# Fitting a helical minibinder to an acyl-CoA thioesterase

The site on this acyl-CoA thioesterase from Alphaproteobacteria poses a mixed chemical problem. Its strands expose greasy side chains that favor burial, while nearby arginines need water or polar partners. A binder has to accommodate both.

Target sequence: MKKTAHDPASLVRPEYYRIWARDHVRFADMDMFGHCNNKAFATFFEEGRIAFAEACGMALDPGEMGRAMIRNSISYRAEMFLGDEVRIGVALLEMGRGFITLGSALFCGDVCTATEEAVLAFFDRSTKRMCPLPASLRAKLESML

Starting binder sequence: SEEEEEEEEKREEIIKIGDKLIEMMRNGKDIMEIYEELKEAVNNEDDMTIDEIDFLFDYMFDKEEEEEQ

Computed backbone of the complex, before any changes:
């Protein structure tokens, strides 16, 4: 099966994304030097994953399909500051039989401040076993490519 | 070649990892223990590529389907 390789340069462009979340930098997110703490970047990316889950219907049935992040990599590109509005773009990069990869980016205005690539694996919460993606979820995810 | 030997050795390691994960699931291990094992295997000194992760999952699910039928 052939798949289209994602272009890493695409992750920094806002027009690459169809799924979005919004947030803002809080006082609690700041470090003592007046910049958004790197830990807060991970929290913003989590908001993006929540929006992604809602878009593909996973949030509507959270008790049946569990997921775990088995890898993520964040590239920090620019600082963020107190009160900045943050837009979080999320895209499906790749699907395997029991995992997906997501690409994400944070934007303050037109500036990409960070990108993330993440690998998420799935399990059936009722059986507590690793499981392949159900056909209906796979079909939904394919429509979002 | 040396690259072919390394690739084959890595694939053999992935199969062993898959067999261990299947055994853990079959023996009713806690899902958190299974995911910790998976994360450690995927993110070691020689991180699995996405293609290798795909191979691992395909191997495991094919094996389980054979045994559940």
């Amino acid at each position: 099966m052939k798949k289209t390789a994602h272009d890493p340069a695409s992750l920094v462009r806002p027009e690459y994304y169809r799924i979005w979340a919004r947030d803002h930098v809080r006082f609690a997110d700041m470090d003592m030097f007046g910049h958004c703490n790197n830990k807060a970047f991970a929290t913003f990316f989590e908001e993006g994953r929540i929006a992604f889950a809602e878009a593909c219907g996973m949030a509507l049935d959270p008790g049946e399909m569990g997921r775990a992040m088995i890898r993520n990599s964040i590239s920090y590109r620019a600082e963020m500051f107190l009160g900045d509005e943050v837009r979080i773009g999320v895209a499906l990069l790749e699907m395997g039989r029991g995992f997906i990869t997501l690409g994400s980016a944070l934007f303050c205005g037109d500036v990409c401040t960070a990108t993330e690539e993440a690998v998420l694996a799935f399990f059936d919460r009722s059986t507590k076993r690793m499981c392949p993606l159900p056909a209906s979820l796979r079909a939904k995810l394919e429509s979002m490519l | 070649s040396e690259e072919e030997e390394e690739e084959e050795e890595k694939r053999e390691e992935i199969i062993k990892i898959g067999d261990k994960l299947i055994e853990m699931m079959r023996n009713g291990k806690d899902i958190m223990e299974i995911y910790e094992e998976l994360k450690e295997a995927v993110n070691n000194e020689d991180d699995m590529t996405i293609d290798e992760i795909d191979f691992l999952f395909d191997y495991m699910f094919d094996k389980e389907e054979e045994e559940e039928q």

The 69-residue binder faced the target's I70, F99, F123 and M130, bordered by R71, R97 and R129. All structures and changes in binding described here were computed, not measured. Each round made substitutions in the reference, the best design up to that point.

## Round 1: E65D

E65D left predicted binding essentially unchanged. In the binder's third helix, the shorter aspartate kept glutamate's salt bridge to target R97, suggesting that either acid could reach it. The starting design remained the reference.

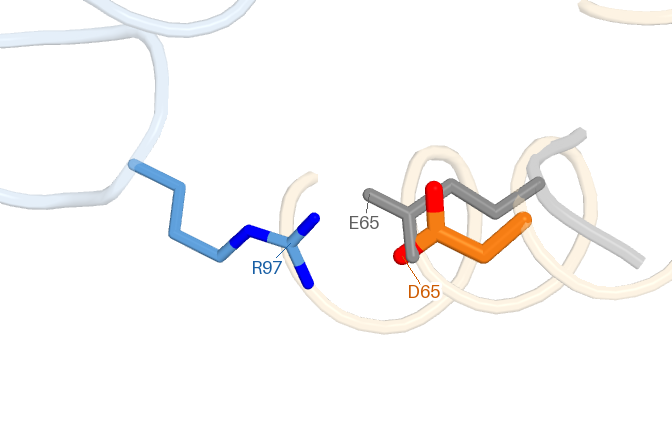
E65D beside target R97, with the old side chain gray, the new one orange and target residues blue. Each close-up shows one of several predicted models, with close polar atoms joined by dashes; some don't hold up in repeat predictions, and the text doesn't count them.

## Round 2: F61L and D62R

F61L with D62R was predicted to diminish binding greatly. In helix 3, F61 had lain against target R97, G98, M130, C131 and P132; leucine no longer reached G98. Arginine at 62 replaced a salt bridge to target R97 with a like charge. Either change could have hurt, and neither was kept.

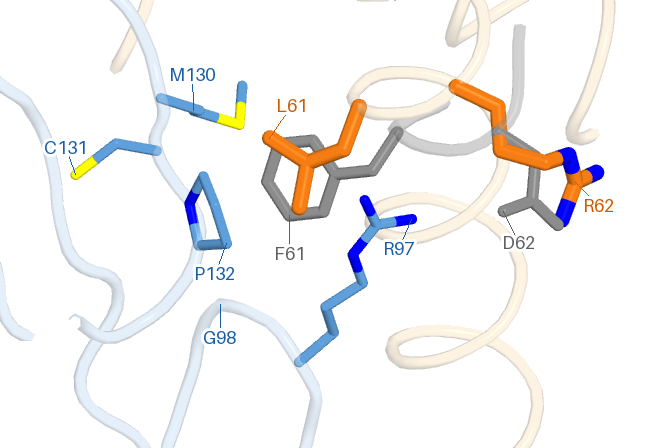
F61L and D62R near target R97, G98 and M130–P132.

## Round 3: F61N

F61N alone made a far poorer predicted binder and was dropped. The complex could not be modelled reliably, so its contacts were unknown. A small polar amide was probably a poor substitute for the ring against the target's loops.

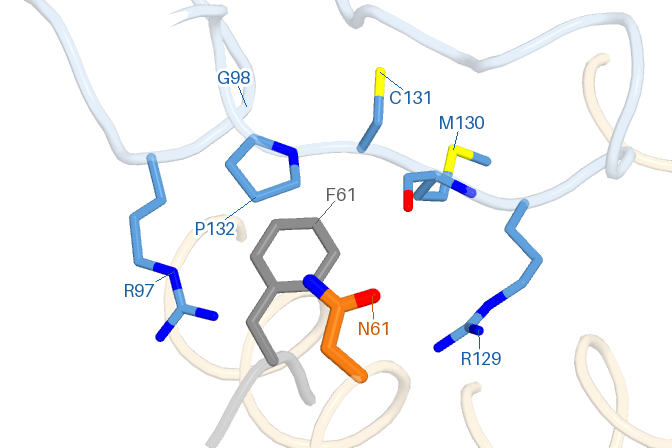
F61N with target R97, G98 and R129–P132.

## Round 4: F61M

With F61M, predicted binding was weaker. Methionine kept most of the ring's partners but, like leucine, missed target G98. Hydrophobicity alone seemed insufficient: a flat ring may fit better against glycine's exposed backbone. F61 stayed.

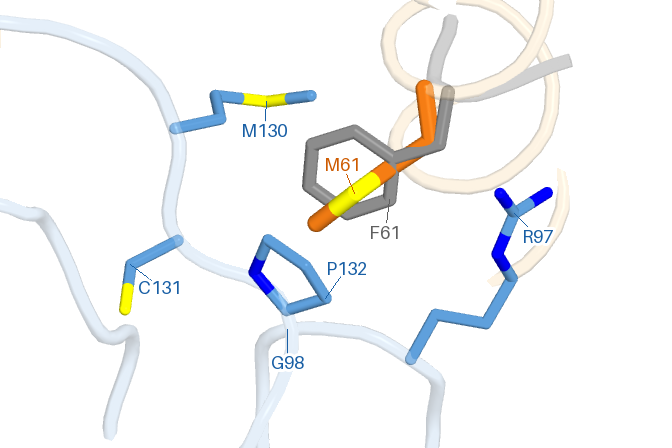
F61M against target R97, G98 and M130–P132.

## Round 5: M48Q and F61R

M48Q and F61R together were expected to hurt binding badly, and were discarded. No trustworthy arrangement emerged. The binder's loop residue M48 had hydrogen-bonded to target R71 through its backbone, which glutamine could also offer. Placing a positive charge near target R97 made F61R the likelier, though unproven, cause.

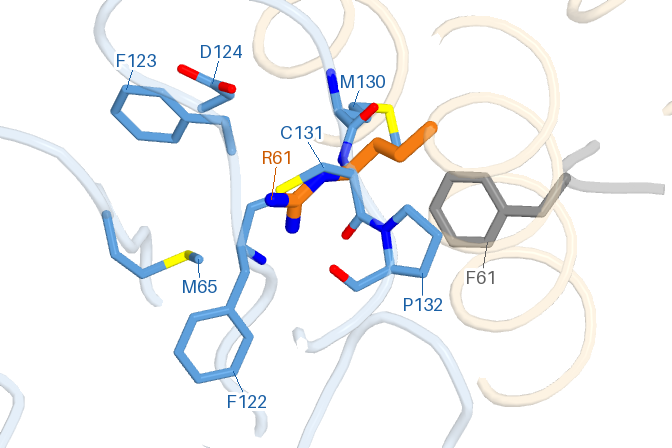
F61R, overlaid on the earlier design's pose, near target F123 and M130–P132.

## Round 6: V42E

The V42E variant was predicted to bind much worse. At the end of helix 2, valine's backbone had hydrogen-bonded to target R71. Glutamate formed a salt bridge there instead, while binder I34 lost target M130 and binder Y35 lost target A68. The new charge pair apparently did not compensate for the disturbed fit, and valine stayed.

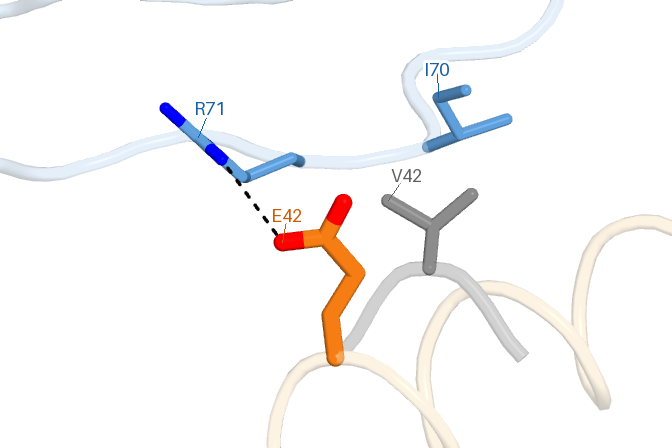
V42E beside target I70 and R71.

## Round 7: V42T and E68M

Combining V42T and E68M gave a poorer predicted binder. Threonine hydrogen-bonded to the backbone of target I70, but the bonds from binder residues 42 and 43 to target R71 disappeared. Position 68, at the end of helix 3, had no lasting contact either way, which pointed tentatively to V42T. Both were dropped.

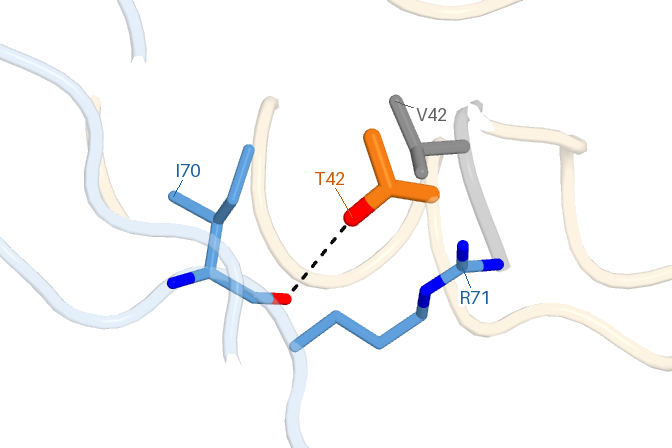
V42T beside target I70 and R71.

## Round 8: I15R and R26N

I15R plus R26N was predicted to boost binding. Both lay in helix 1, where position 15 made no persistent target contact. R26 had only grazed target R129, whereas asparagine hydrogen-bonded to it. Trading a like charge for a polar partner plausibly helped, although the substitutions were not tested separately. This design became the reference.

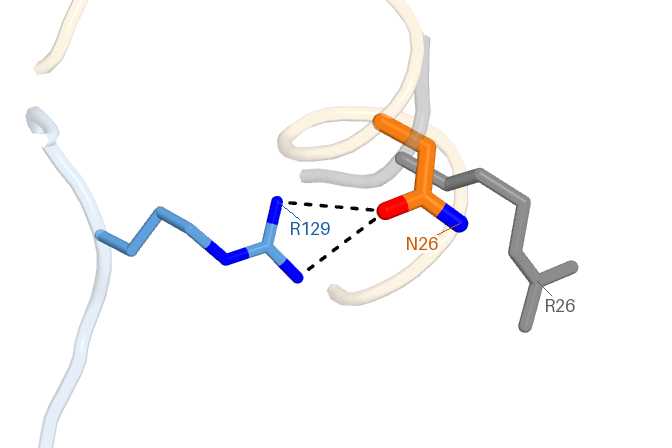
R26N beside target R129.

## Round 9: N43L and M48L

Predicted binding weakened with N43L and M48L, both in the loop after helix 2. L48 preserved the backbone bond to target R71. L43 merely rested against that arginine, giving up asparagine's hydrogen bonds to it and to the target's I70 backbone. That loss was the likelier explanation, and the reference stood.

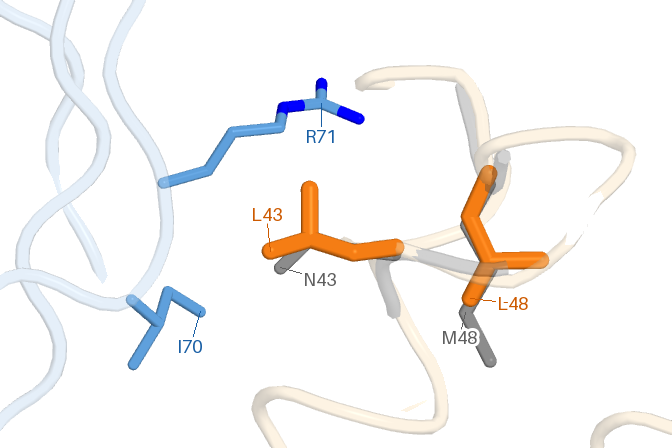
N43L and M48L near target I70 and R71.

## Round 10: N43F and E64F

N43F with E64F was predicted to bind far worse. The rings leaned on target R71 and R129, replacing N43's hydrogen bonds and the salt bridge from E64 in helix 3. Binder I34 and L38 also lost target M130. Bulky rings seemed ill suited to at least one of these polar spots, and neither was retained.

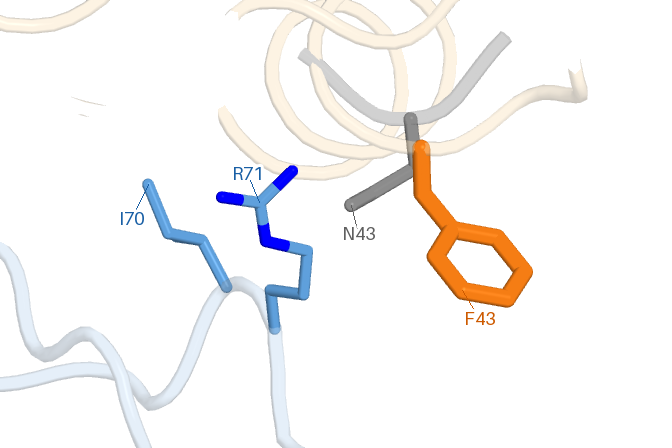
N43F beside target I70 and R71.

## Round 11: I31E and K39W

I31E and K39W made no clear difference to predicted binding. In helix 2, E31 still touched target F123, but exchanged isoleucine's contact with target K128 for a salt bridge to target R125. W39 extended lysine's contact with target I70 to neighboring M69 and R71. Extra contacts brought no evident net benefit, so the reference was unchanged.

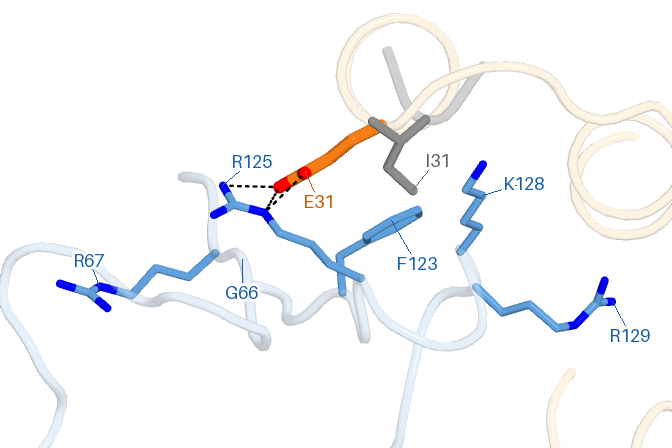
I31E near target F123, R125 and K128.

## Round 12: F61D

F61D was expected to hurt binding severely. Aspartate formed a salt bridge to target R97, but binder D62 lost its own, and the ring's contacts with target G98, M130, C131 and P132 vanished. In effect, a broad packing surface was spent on relocating a charge pair. The substitution was rejected.

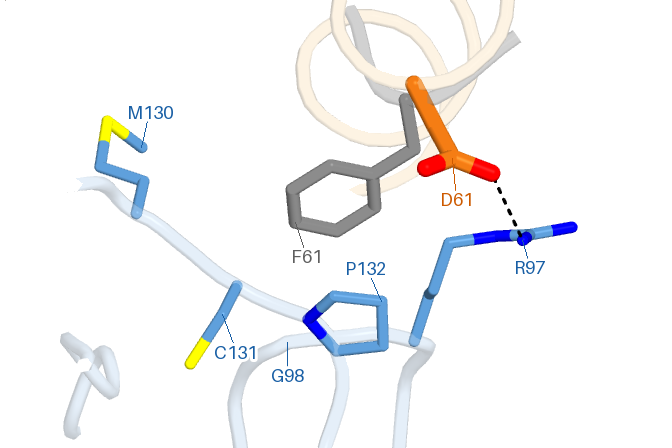
F61D with target R97, G98 and M130–P132.

## Round 13: N26I, L38I, F61Y and E64D

Together, N26I, L38I, F61Y and E64D gave much weaker predicted binding. In helix 2, I38 kept leucine's contacts with target I70 and M130. Y61 kept phenylalanine's partners and added a hydrogen bond to the target's C131 backbone. However, I26 and D64 both lost their links to target R129. Those losses may have dominated, but tyrosine could not be judged separately. None was kept.

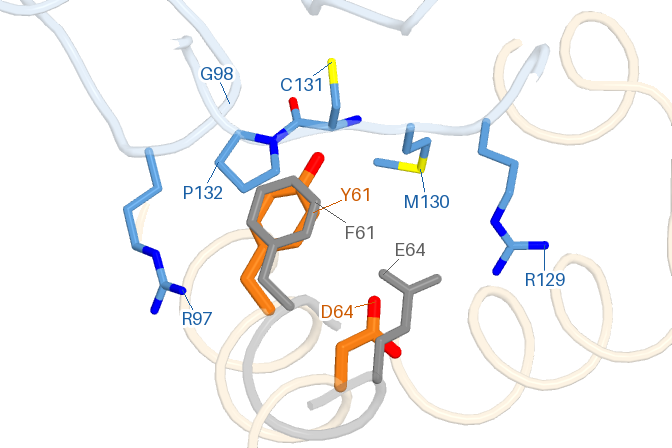
F61Y and E64D near target R97, G98 and R129–P132.

## Round 14: L38S and V42T

L38S with V42T produced a far poorer predicted binder, with no dependable placement on the target. Serine removed a hydrophobic side chain that had spanned target I70 and M130, a plausible cost. Yet V42T had also appeared in the setback of round 7, so L38S could not take all the blame. Both were abandoned.

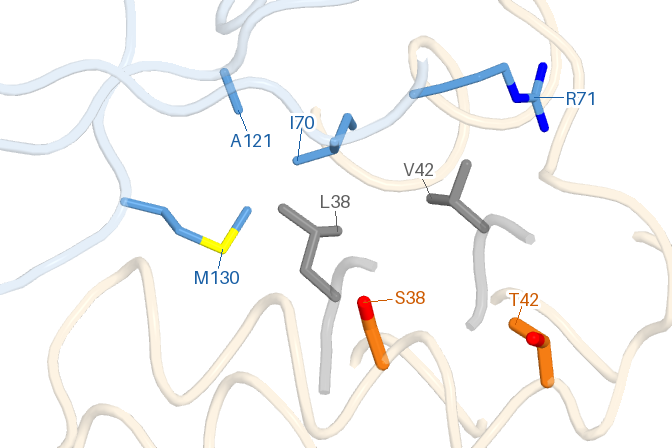
L38S and V42T, overlaid on the earlier design's pose, near target I70, R71, A121 and M130.

## Round 15: Y35L and F57V

Y35L and F57V were predicted to diminish binding sharply. In helix 2, L35 retained tyrosine's contacts with target A68 and F123. In helix 3, F57 had covered target G98, F99, A121 and M130, but valine reached only M130, probably leaving a gap mid-interface. The pair was not adopted.

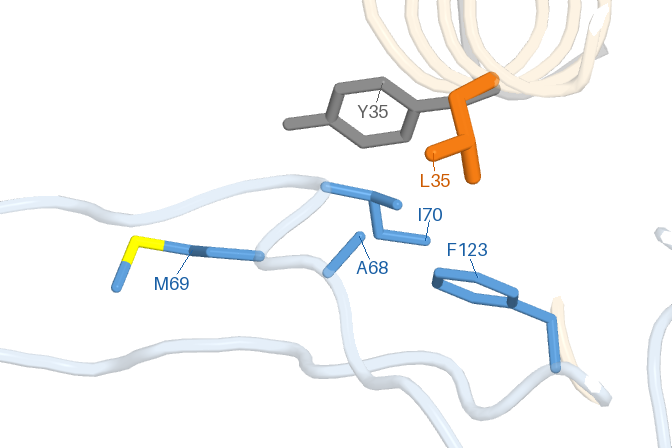
Y35L near target A68, I70 and F123.

## Round 16: Y35L

On its own, Y35L was predicted to bind better, and became the reference. Leucine touched the same target residues, A68 and F123. An unfavorable approach between binder D51 and target E94 disappeared, but the contacts did not clearly explain the gain. The comparison did identify F57V as the damaging substitution in round 15.

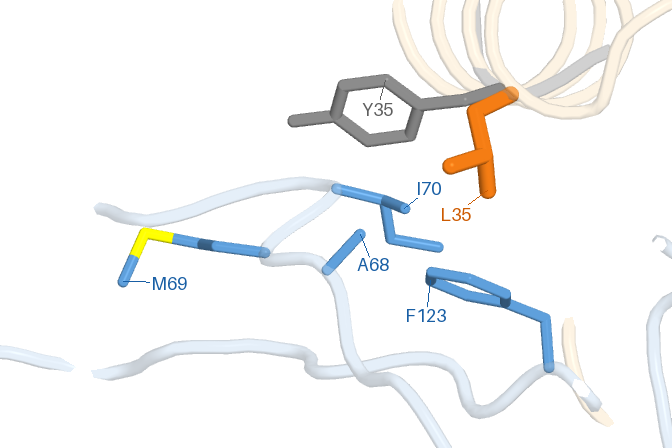
Y35L alone, near target A68, I70 and F123.

## Round 17: D47P, T49S, D58N and E64M

With D47P, T49S, D58N and E64M, predicted binding was stronger. In the binder's loop, position 47 still only brushed target R71, and position 49 still had no stable partner. In helix 3, N58 and M64 gave up salt bridges to target R97 and R129 for glancing contacts. Proline may have stiffened the loop, but the contacts offered no clear explanation. All four entered the reference.

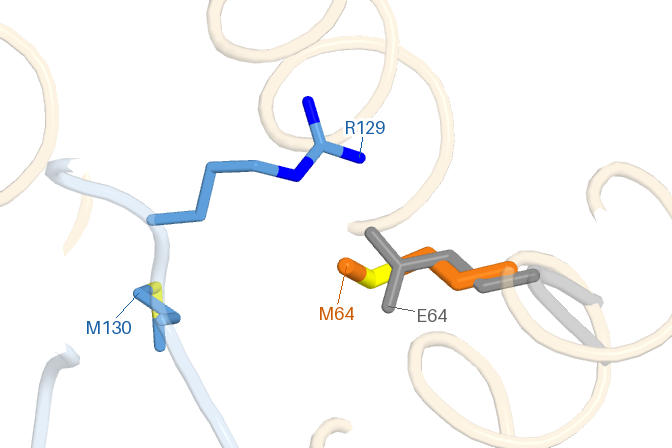
E64M near target R129 and M130.

## Round 18: N26E, N58Y, M60W and D62N

The set N26E, N58Y, M60W and D62N was expected to hurt binding greatly. E26 lost asparagine's bond to target R129 despite its complementary charge, and N62 reduced the salt bridge with target R97 to a hydrogen bond. Y58 still just skimmed target R97. W60 contacted target M130 as methionine had, but binder M25 and I34 lost it, perhaps through crowding. No single cause was isolated, and the set was dropped.

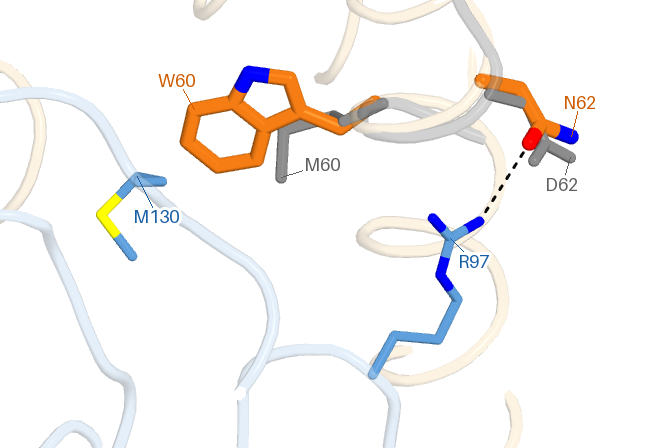
M60W and D62N near target R97 and M130.

## Round 19: I34E, V42Q, D54W and E65W

I34E, V42Q, D54W and E65W yielded a poorer predicted binder, which shifted on the target. In helix 3, W54 kept aspartate's contact with target F99, spread across target E94–G96 and hydrogen-bonded to target T101. Meanwhile, E34, Q42 and W65 lost their predecessors' contacts with target M130, R71 and R97, respectively. Tryptophan's new contacts apparently could not offset these losses, and the reference stood.

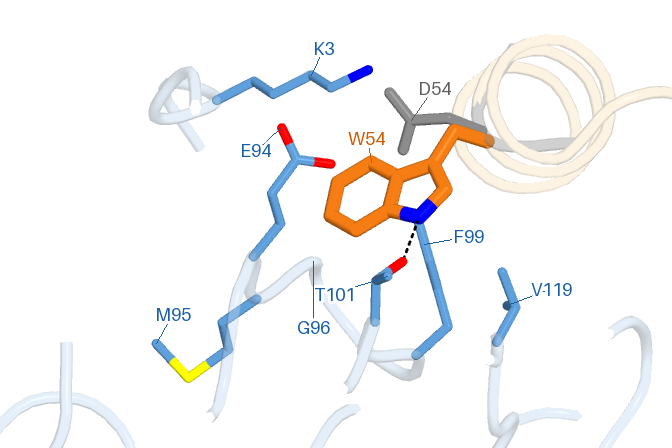
D54W near target E94–G96, F99 and T101, with the old binder overlaid on the new pose.

## What this target wants from a binder

The best design came from round 17 and carried I15R, R26N, Y35L, D47P, T49S, D58N and E64M. It was predicted to bind far better than the start, with a confidently modelled interface.

Final binder sequence: SEEEEEEEEKREEIRKIGDKLIEMMNNGKDIMEILEELKEAVNNEDPMSIDEIDFLFNYMFDKMEEEEQ

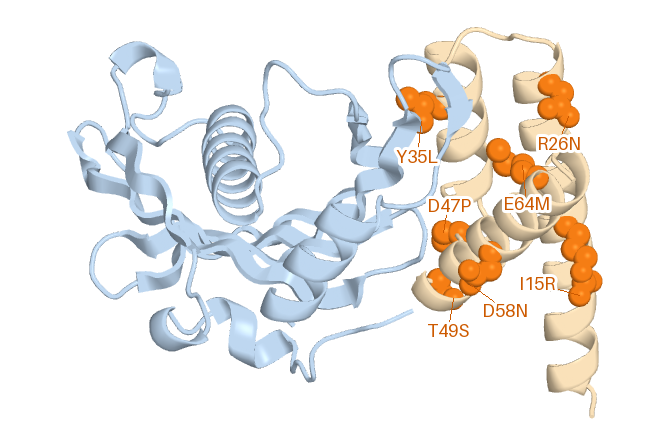
The final complex, with the target pale blue, the binder pale orange and side chains that differ from the start as orange spheres.

The predictions favored phenylalanines at binder positions 57 and 61, covering the target's surface around G98 and M130. Aliphatic side chains surrounded them: binder M25, I34, L38 and M60 met target M130, while binder I50 and I53 met target F99. At position 35, leucine was preferred to tyrosine against target A68 and F123.

At the polar rim, the favored designs kept binder N26 bonded to target R129, binder V42 and N43 engaging target R71, and acids at binder positions 62 and 65 facing target R97. Most of these preferences were inferred from combined substitutions and are less certain.

The predictions argued against shrinking either phenylalanine, putting a charge at position 61, placing glutamate at 42, or making position 43 hydrophobic. Salt bridges were no guarantee of improvement: new ones did not rescue disturbed packing, and the best design gave up those at positions 58 and 64.